A phenylalanine on a loop of the target, with several binder side chains gathered around it, was the landmark of this site. The target was a ChrB C-terminal domain-containing protein from Alphaproteobacteria, possibly just one domain of it, and the binder was a 63-residue minibinder. Every structure and outcome here reflected a computer model's reading of the interface rather than an experiment.

Target sequence: MPPRDAKGRTVWVTRARPKIDRIACPWLIRRFIDPSAIFLFAPAVEVLAVADRFKAMPFDIEDVFWRHRGELCTFDVMIEEFGLGTEPLLHLATIVRGADTARPDLAPEVSGLLAASLGLSRMFNDDLEQLEAGMTLYDAFYRWCRDATEETHNWPNPRKA

Starting binder: MSLSFEERRKRFRERLRRFVEEAEKARKEEGLPLIGLAGRSPEARERMIQRILNFYYPEEEEQ

The predicted pose of the binder on its target:
Amino acid sequence: MPPRDAKGRTVWVTRARPKIDRIACPWLIRRFIDPSAIFLFAPAVEVLAVADRFKAMPFDIEDVFWRHRGELCTFDVMIEEFGLGTEPLLHLATIVRGADTARPDLAPEVSGLLAASLGLSRMFNDDLEQLEAGMTLYDAFYRWCRDATEETHNWPNPRKA
Amino acid sequence: MSLSFEERRKRFRERLRRFVEEAEKARKEEGLPLIGLAGRSPEARERMIQRILNFYYPEEEEQ
């Protein structure tokens, strides 16, 4: 387990073998909350013990503060609690929620995020390597939500069609 | 030896404050925009800390 460095990085822990929420949330944390955050992935039954031993914040497991709430996925919950509800992040949250909760109807991008996320999980046996690849994926989706929704690339604009 | 509920709750609150402060410090030192919790009032920050605290160490009340 990595020690906290002299800068006092936050440490977060969740269940191993991430797919959607457990990659999206670390992305949100690194980009908008703590750029130095350290992420740990552990078997589900060990997550709370790891959290206690390393003073890490558990997320996206049963019976923790950072979890699904009703129809909201953990990504939604973090946006609300940290007050990150900008238009691009709320758009991205809709896409993440759709992929994480099997609601492809929520946005046209949901099927793309789901397919890419499942592909990434098959490419990597190491959850931290999967997370690093996922960082680029989520940067691209975020940049799409922020800057590029009017782009057609020779296709009808889905926001207007 | 064993800590009372109130002492465990107090230590956890202090840990939460340090957790939030370190994240805010890291963003400031990196020159990143102060949005979300870092850009909100001290009162909003305390409310989030209190919500987390009450989830893990709820106050014992007879209602």

That landmark was the target's Phe65, which met Arg51, Ile52, Phe55 and Tyr56 on the binder's second helix. The binder's first helix ran from the target's Lys55, past Thr10 and Trp12, to Phe32, Ile33 and Pro35. In the loop between the helices, binder Leu37 formed a backbone-to-backbone hydrogen bond with the target's Phe82. Each step changed the parent sequence, meaning the best design so far, and was compared with it.

## Step 1: position 40

Arg40Tyr, in the binder's loop, made predicted affinity fall. The arginine had only grazed the target's Gly83, and the tyrosine variant could not be placed reliably on the target. So faint a contact did not explain the loss, and Arg40 stayed.

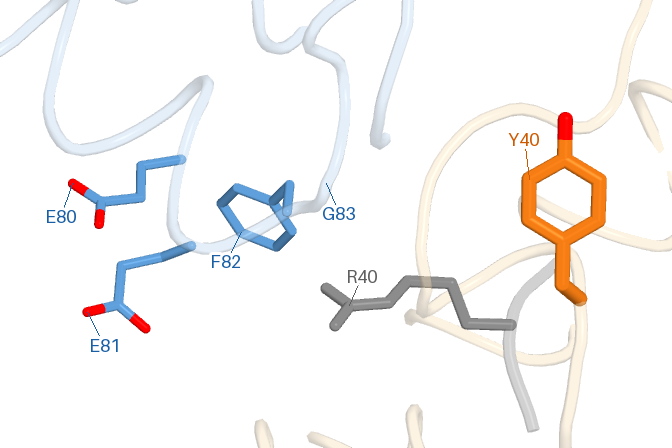
Arg40Tyr near the target's Glu81, Phe82 and Gly83, with the old side chain gray, the new one orange and target residues blue. In every panel, a dashed line is a polar contact in that particular model; the discussion ignores those that don't recur across predictions.

## Step 2: positions 48 and 55

Met48Phe and Phe55Tyr were made together in the second helix, and predicted affinity rose. Phe48 kept the methionine's contacts with the target's Glu81 and Phe82 and also reached Trp66, giving it another aromatic neighbor. Tyr55 still lay against the target's Asp63, Val64, Phe65 and Arg67, and added a hydrogen bond to the Val64 backbone. Binder Phe19 also picked up the target's Phe82. Either change could have helped, and both entered the parent sequence.

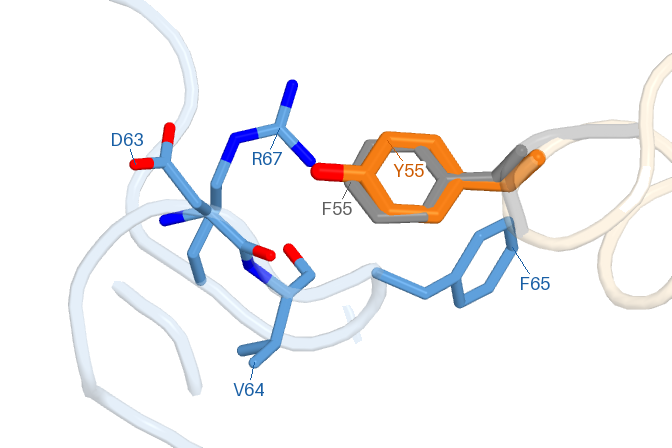
Phe55Tyr beside the target's Asp63, Val64, Phe65 and Arg67.

## Step 3: positions 27 and 48

With Arg27Val and Phe48Leu, predicted affinity fell. In the first helix, Arg27 had touched the target's Phe32 and Ile33 and hydrogen-bonded to the Phe32 backbone, while Phe48 had rested against Trp66, Glu81 and Phe82. The variant had no dependable bound structure. Both replacements were smaller and may have left gaps, but their effects could not be separated. Neither was kept.

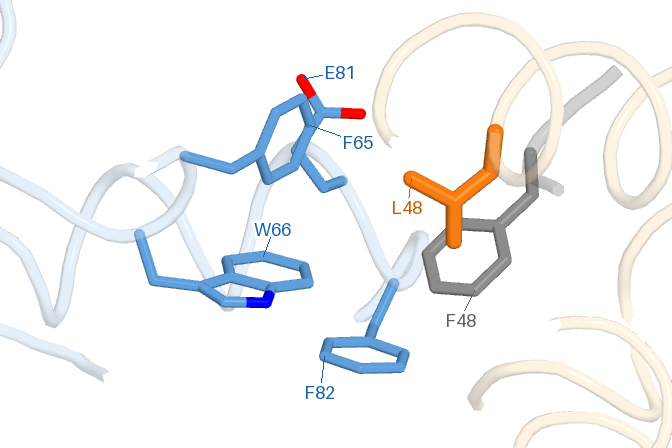
Phe48Leu among the target's Phe65, Trp66, Glu81 and Phe82.

## Step 4: positions 23 and 25

The first-helix pair Ala23Gly and Lys25Val lowered predicted affinity and was dropped. Ala23 had sat against the target's Ile33, whereas glycine merely brushed Thr10, Ile33 and Asp34. Position 25 made no lasting target contact with either residue. The missing methyl group may have mattered, but glycine and valine both also suit a helix less well than the residues they replaced.

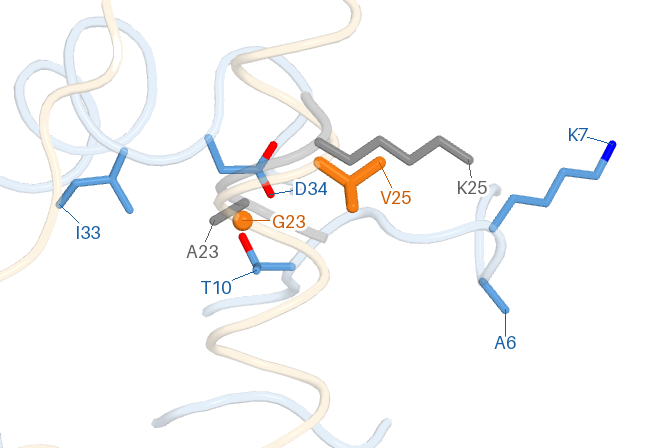
Ala23Gly and Lys25Val, with the target's Thr10, Ile33 and Asp34.

## Step 5: position 27

Arg27Leu was tried alone, and predicted affinity fell. Leucine kept contact with the target's Ile33 and reached Pro35, but lost the arginine's contact with Phe32 and its hydrogen bond to that residue's backbone. In this parent sequence, the new nonpolar contact apparently did not cover those losses, so Arg27 remained.

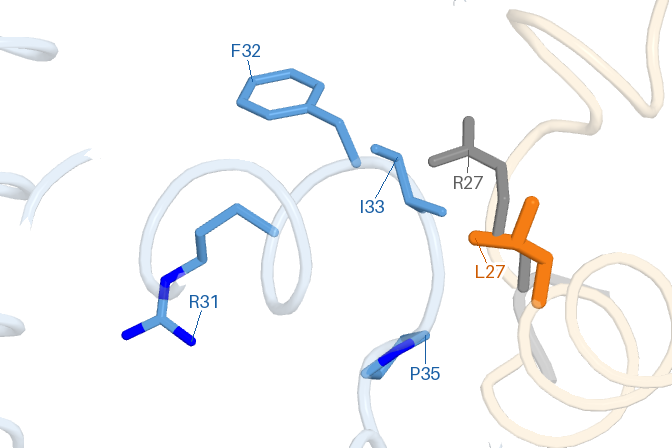
Arg27Leu beside the target's Arg31, Phe32, Ile33 and Pro35.

## Step 6: positions 30 and 32

Combining Glu30Met, in the first helix, with Leu32Lys, in the loop, brought a fall in predicted affinity. Both original residues had leaned on the target's Pro35. Met30 still did, but Lys32 found no stable partner. Binder Phe19 also lost the target's Phe82, and binder Ala23 lost Ile33. A charged lysine may have been a poor cover for the proline ring, though it was not tested alone. The pair was discarded.

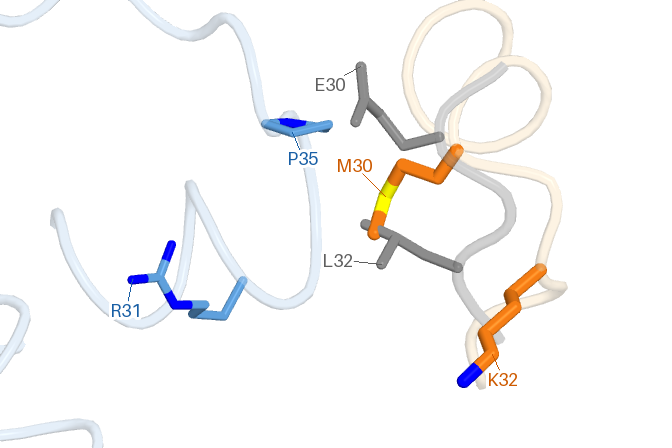
Glu30Met and Leu32Lys near the target's Arg31 and Pro35.

## Step 7: position 48

Predicted affinity fell sharply with Phe48Arg, and the change was rejected. The phenylalanine had nestled against the target's Trp66, Glu81 and Phe82, while the arginine variant had no trustworthy placement. Although Glu81 offered an opposite charge, this spot probably needed a nonpolar side chain against its aromatic rings.

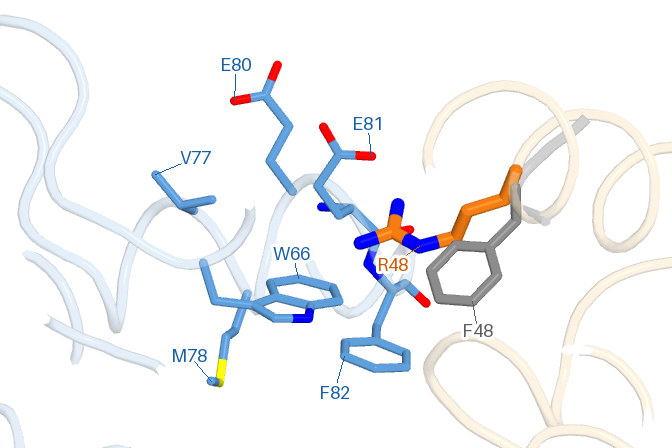
Phe48Arg laid onto the parent's pose, near the target's Trp66, Glu81 and Phe82.

## Step 8: positions 16 and 19

Leu16Glu and Phe19Leu, both in the first helix, produced a large fall in predicted affinity. Leu16 had only skimmed the target's Met57, but Phe19 had contacted Thr10, Trp12 and Phe82. How the variant would sit was uncertain. Losing the ring could have weakened the fit, and the new charge could have disturbed the binder's own packing. Neither was carried forward.

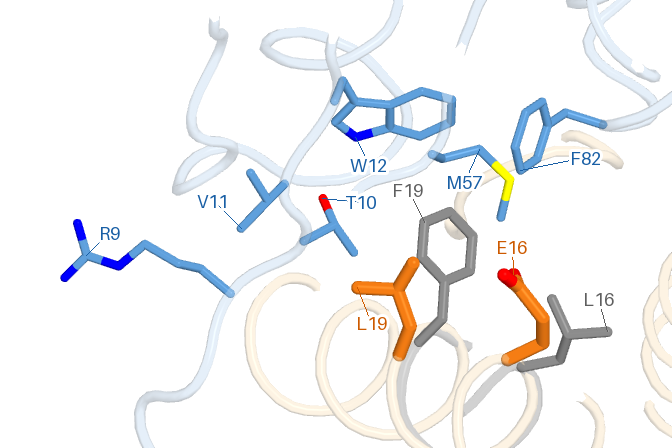
Leu16Glu and Phe19Leu laid onto the parent's pose, near the target's Thr10, Trp12, Met57 and Phe82.

## Step 9: positions 51 and 56

When Arg51Met and Tyr56Leu were introduced in the second helix, predicted affinity fell steeply. Arg51 had touched the target's Phe65 and formed a salt bridge with Glu81, despite lying near the like-charged Arg69. Tyr56 had covered the target's Val64 and Phe65 and hydrogen-bonded to the Phe65 backbone. No reliable complex emerged. Neither new side chain could supply those polar bonds, a plausible joint cause, and both were set aside.

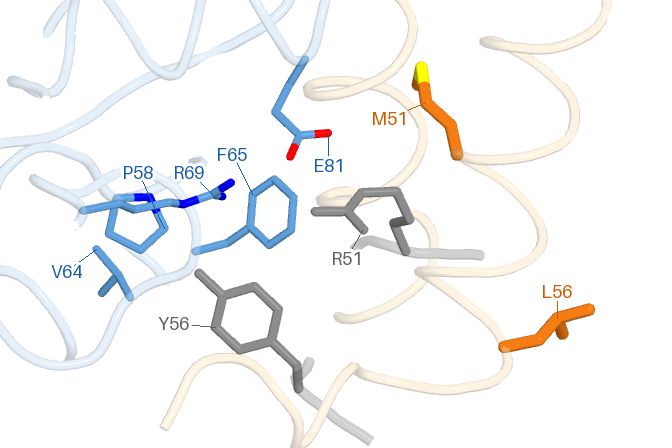
Arg51Met and Tyr56Leu laid onto the parent's pose, around the target's Val64, Phe65, Arg69 and Glu81.

## Step 10: position 22

Glu22Ala, in the first helix, raised predicted affinity and joined the parent sequence. Glutamate had touched the target's Gly8 and hydrogen-bonded to the Arg9 backbone. Alanine gave up that bond but lay against both residues. Binder Arg15 also came close to the target's like-charged Lys55, which would hardly have helped. A small, helix-friendly residue may simply have fitted better against this target loop.

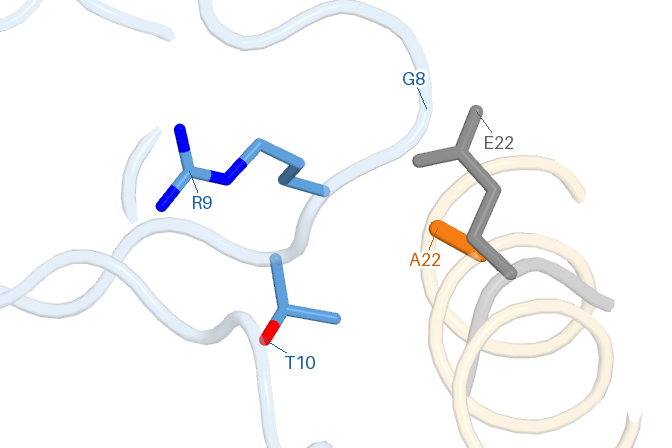
Glu22Ala beside the target's Gly8, Arg9 and Thr10.

## Step 11: position 56

After Tyr56Arg, predicted affinity fell a long way, so tyrosine stayed. Its ring had lain against the target's Val64 and Phe65, with a hydrogen bond to the Phe65 backbone, and the variant could not be positioned with confidence. Arginine can donate hydrogen bonds, but probably could not reproduce the ring's fit on that nonpolar surface.

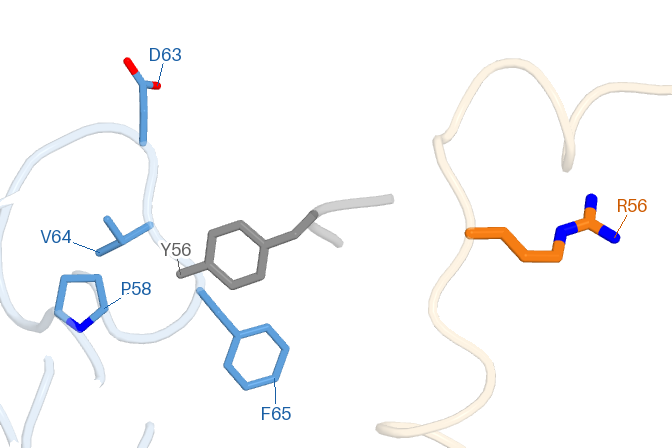
Tyr56Arg laid onto the parent's pose, near the target's Asp63, Val64 and Phe65.

## Step 12: position 56

Tyr56Lys made predicted affinity fall heavily and was not kept. Again no credible bound arrangement replaced the tyrosine's contacts with the target's Val64 and Phe65. Together with the arginine and the paired leucine change, this suggested a need for a ring and a hydrogen-bonding group in the same side chain.

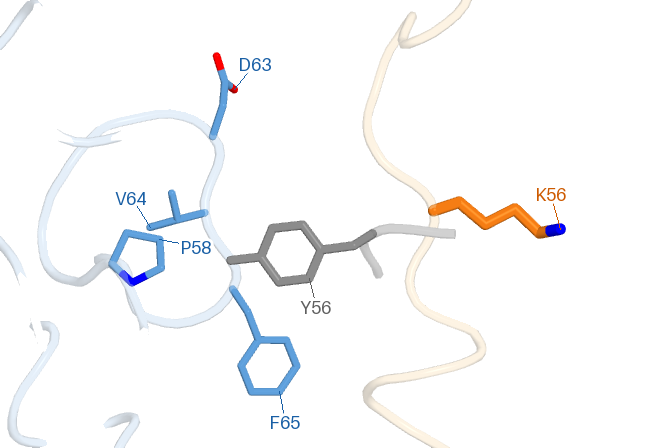
Tyr56Lys laid onto the parent's pose, near the target's Asp63, Val64 and Phe65.

## Step 13: position 26

A large fall in predicted affinity followed Ala26Asp in the first helix. Aspartate kept the alanine's contact with the target's Pro35 but brought a negative charge close to Asp34, and binder Ala22 lost touch with the target's Gly8. Repulsion between the carboxylates was the likely cause, and the change was dropped.

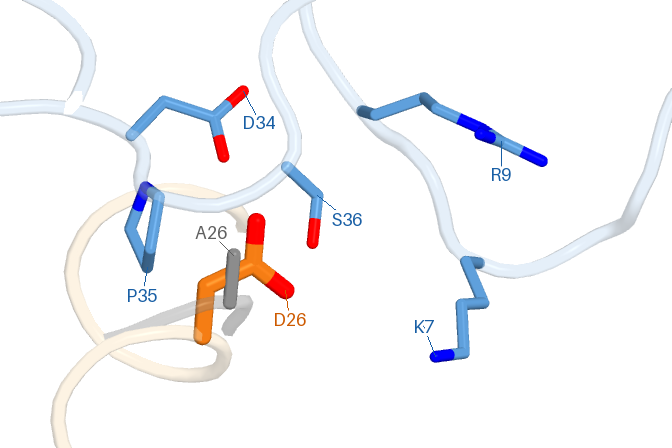
Ala26Asp beside the target's Asp34, Pro35 and Ser36.

## Step 14: position 22

Ala22Met lowered predicted affinity. Methionine retained the contacts with the target's Gly8 and Arg9 and added Thr10, so the contacts alone did not explain the result. Like the earlier glutamate, it may have been too long and flexible for a spot so near the target's backbone. Ala22 remained.

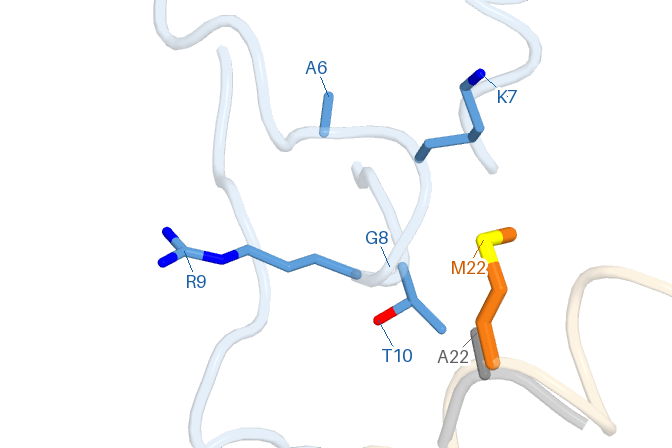
Ala22Met against the target's Gly8, Arg9 and Thr10.

## Step 15: position 32

For Leu32Ile, in the binder's loop, predicted affinity fell markedly. Leucine had touched the target's Pro35, whereas isoleucine met Phe32 instead. Binder Ile35 lost its own contact with the target's Phe32, binder Arg27 lost a hydrogen bond to the Arg31 backbone, and binder Arg15 was no longer close in charge contact to Lys55. Branching nearer the backbone may have shifted the loop, so equal size and hydrophobicity were not enough. Leucine was retained.

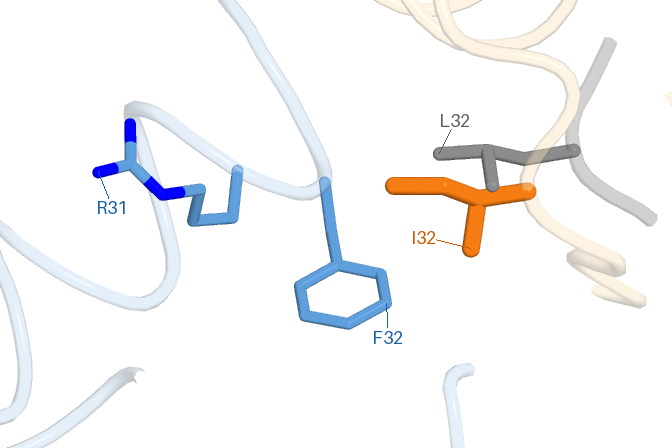
Leu32Ile near the target's Arg31 and Phe32, with the old binder laid onto the new pose.

## Step 16: position 19

Phe19Lys sent predicted affinity far down and was rejected. In this parent sequence the ring had rested on the target's Thr10, Trp12 and Met57, and the lysine variant had no convincing placement. Lysine probably put a charge on a largely nonpolar patch, and, like the earlier leucine, it lacked an aromatic face for Trp12.

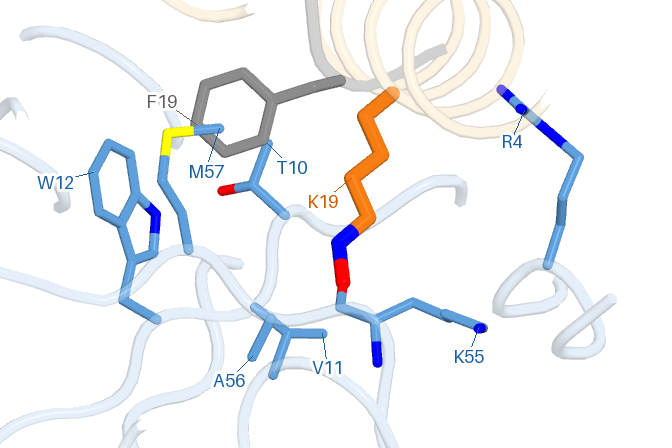
Phe19Lys laid onto the parent's pose, near the target's Thr10, Trp12 and Met57.

## Step 17: position 26

With Ala26Ser, predicted affinity rose. Serine preserved the contact with the target's Pro35 and added hydrogen bonds to Asp34 and Ser36, including the Ser36 backbone. A small neutral hydroxyl could apparently pair with the carboxylate that had opposed aspartate. Ser26 entered the parent sequence.

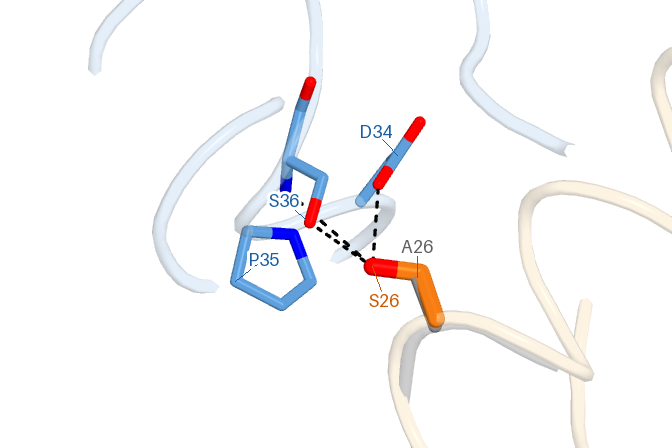
Ala26Ser beside the target's Asp34, Pro35 and Ser36.

## Step 18: position 27

Arg27Leu was tried again, and predicted affinity rose, so it was kept. Leucine gave up hydrogen bonds to the backbone of the target's Arg31 and Phe32, but this time held Phe32 as well as Ile33 and Pro35. Binder Ser26 traded contact with the target's Pro35 for Asp34, and binder Arg40 gained a hydrogen bond to the target's Gly83 backbone. The parent sequence differed from that of step 5 only by Ala22 and Ser26, which may have seated the helix so that leucine fitted more fully.

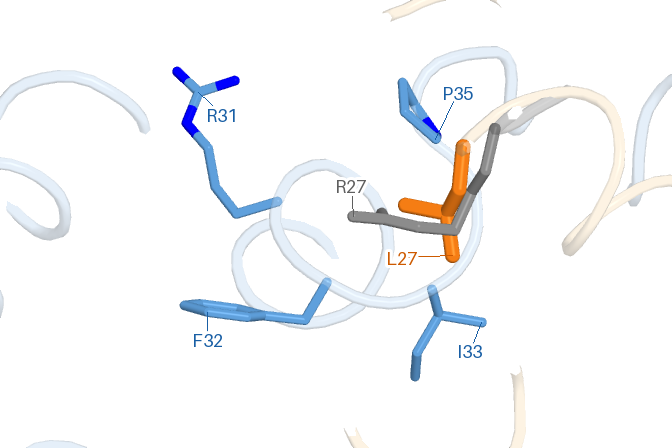
Arg27Leu against the target's Arg31, Phe32, Ile33 and Pro35.

## The resulting design

The best design carried Glu22Ala, Ala26Ser, Arg27Leu, Met48Phe and Phe55Tyr. Its predicted affinity was far above that of the start, and its interface was modelled with confidence.

Final binder: MSLSFEERRKRFRERLRRFVEAAEKSLKEEGLPLIGLAGRSPEARERFIQRILNYYYPEEEEQ

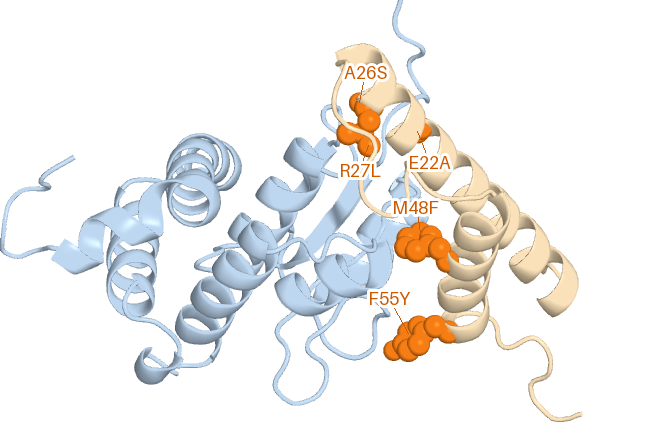
The final complex, with the target pale blue, the binder pale orange and the side chains that differ from the start as orange spheres.

## What the target wanted

The predictions favored aromatic binder side chains at the main anchors: Phe19 on the target's Trp12, Phe48 against Trp66 and Phe82, and Tyr55 and Tyr56 along Val64 and Phe65, where they also hydrogen-bonded to the backbone. Phe48 and Tyr55 were only ever introduced together. Binder Arg51 supplied a salt bridge to the target's Glu81, though its value was not isolated.

Along the first helix, the predictions favored small residues: Ala22 against the target's Gly8 and Arg9, Ala23 against Ile33, and Ser26 bonding to Asp34 and Ser36. Around the target's Pro35 they preferred leucine at binder position 32, and at 27 only once Ala22 and Ser26 were present.

They disfavored positive charges in place of the rings at binder positions 19, 48 and 56, a negative charge at 26, a long side chain at 22, tyrosine at 40 and isoleucine at 32.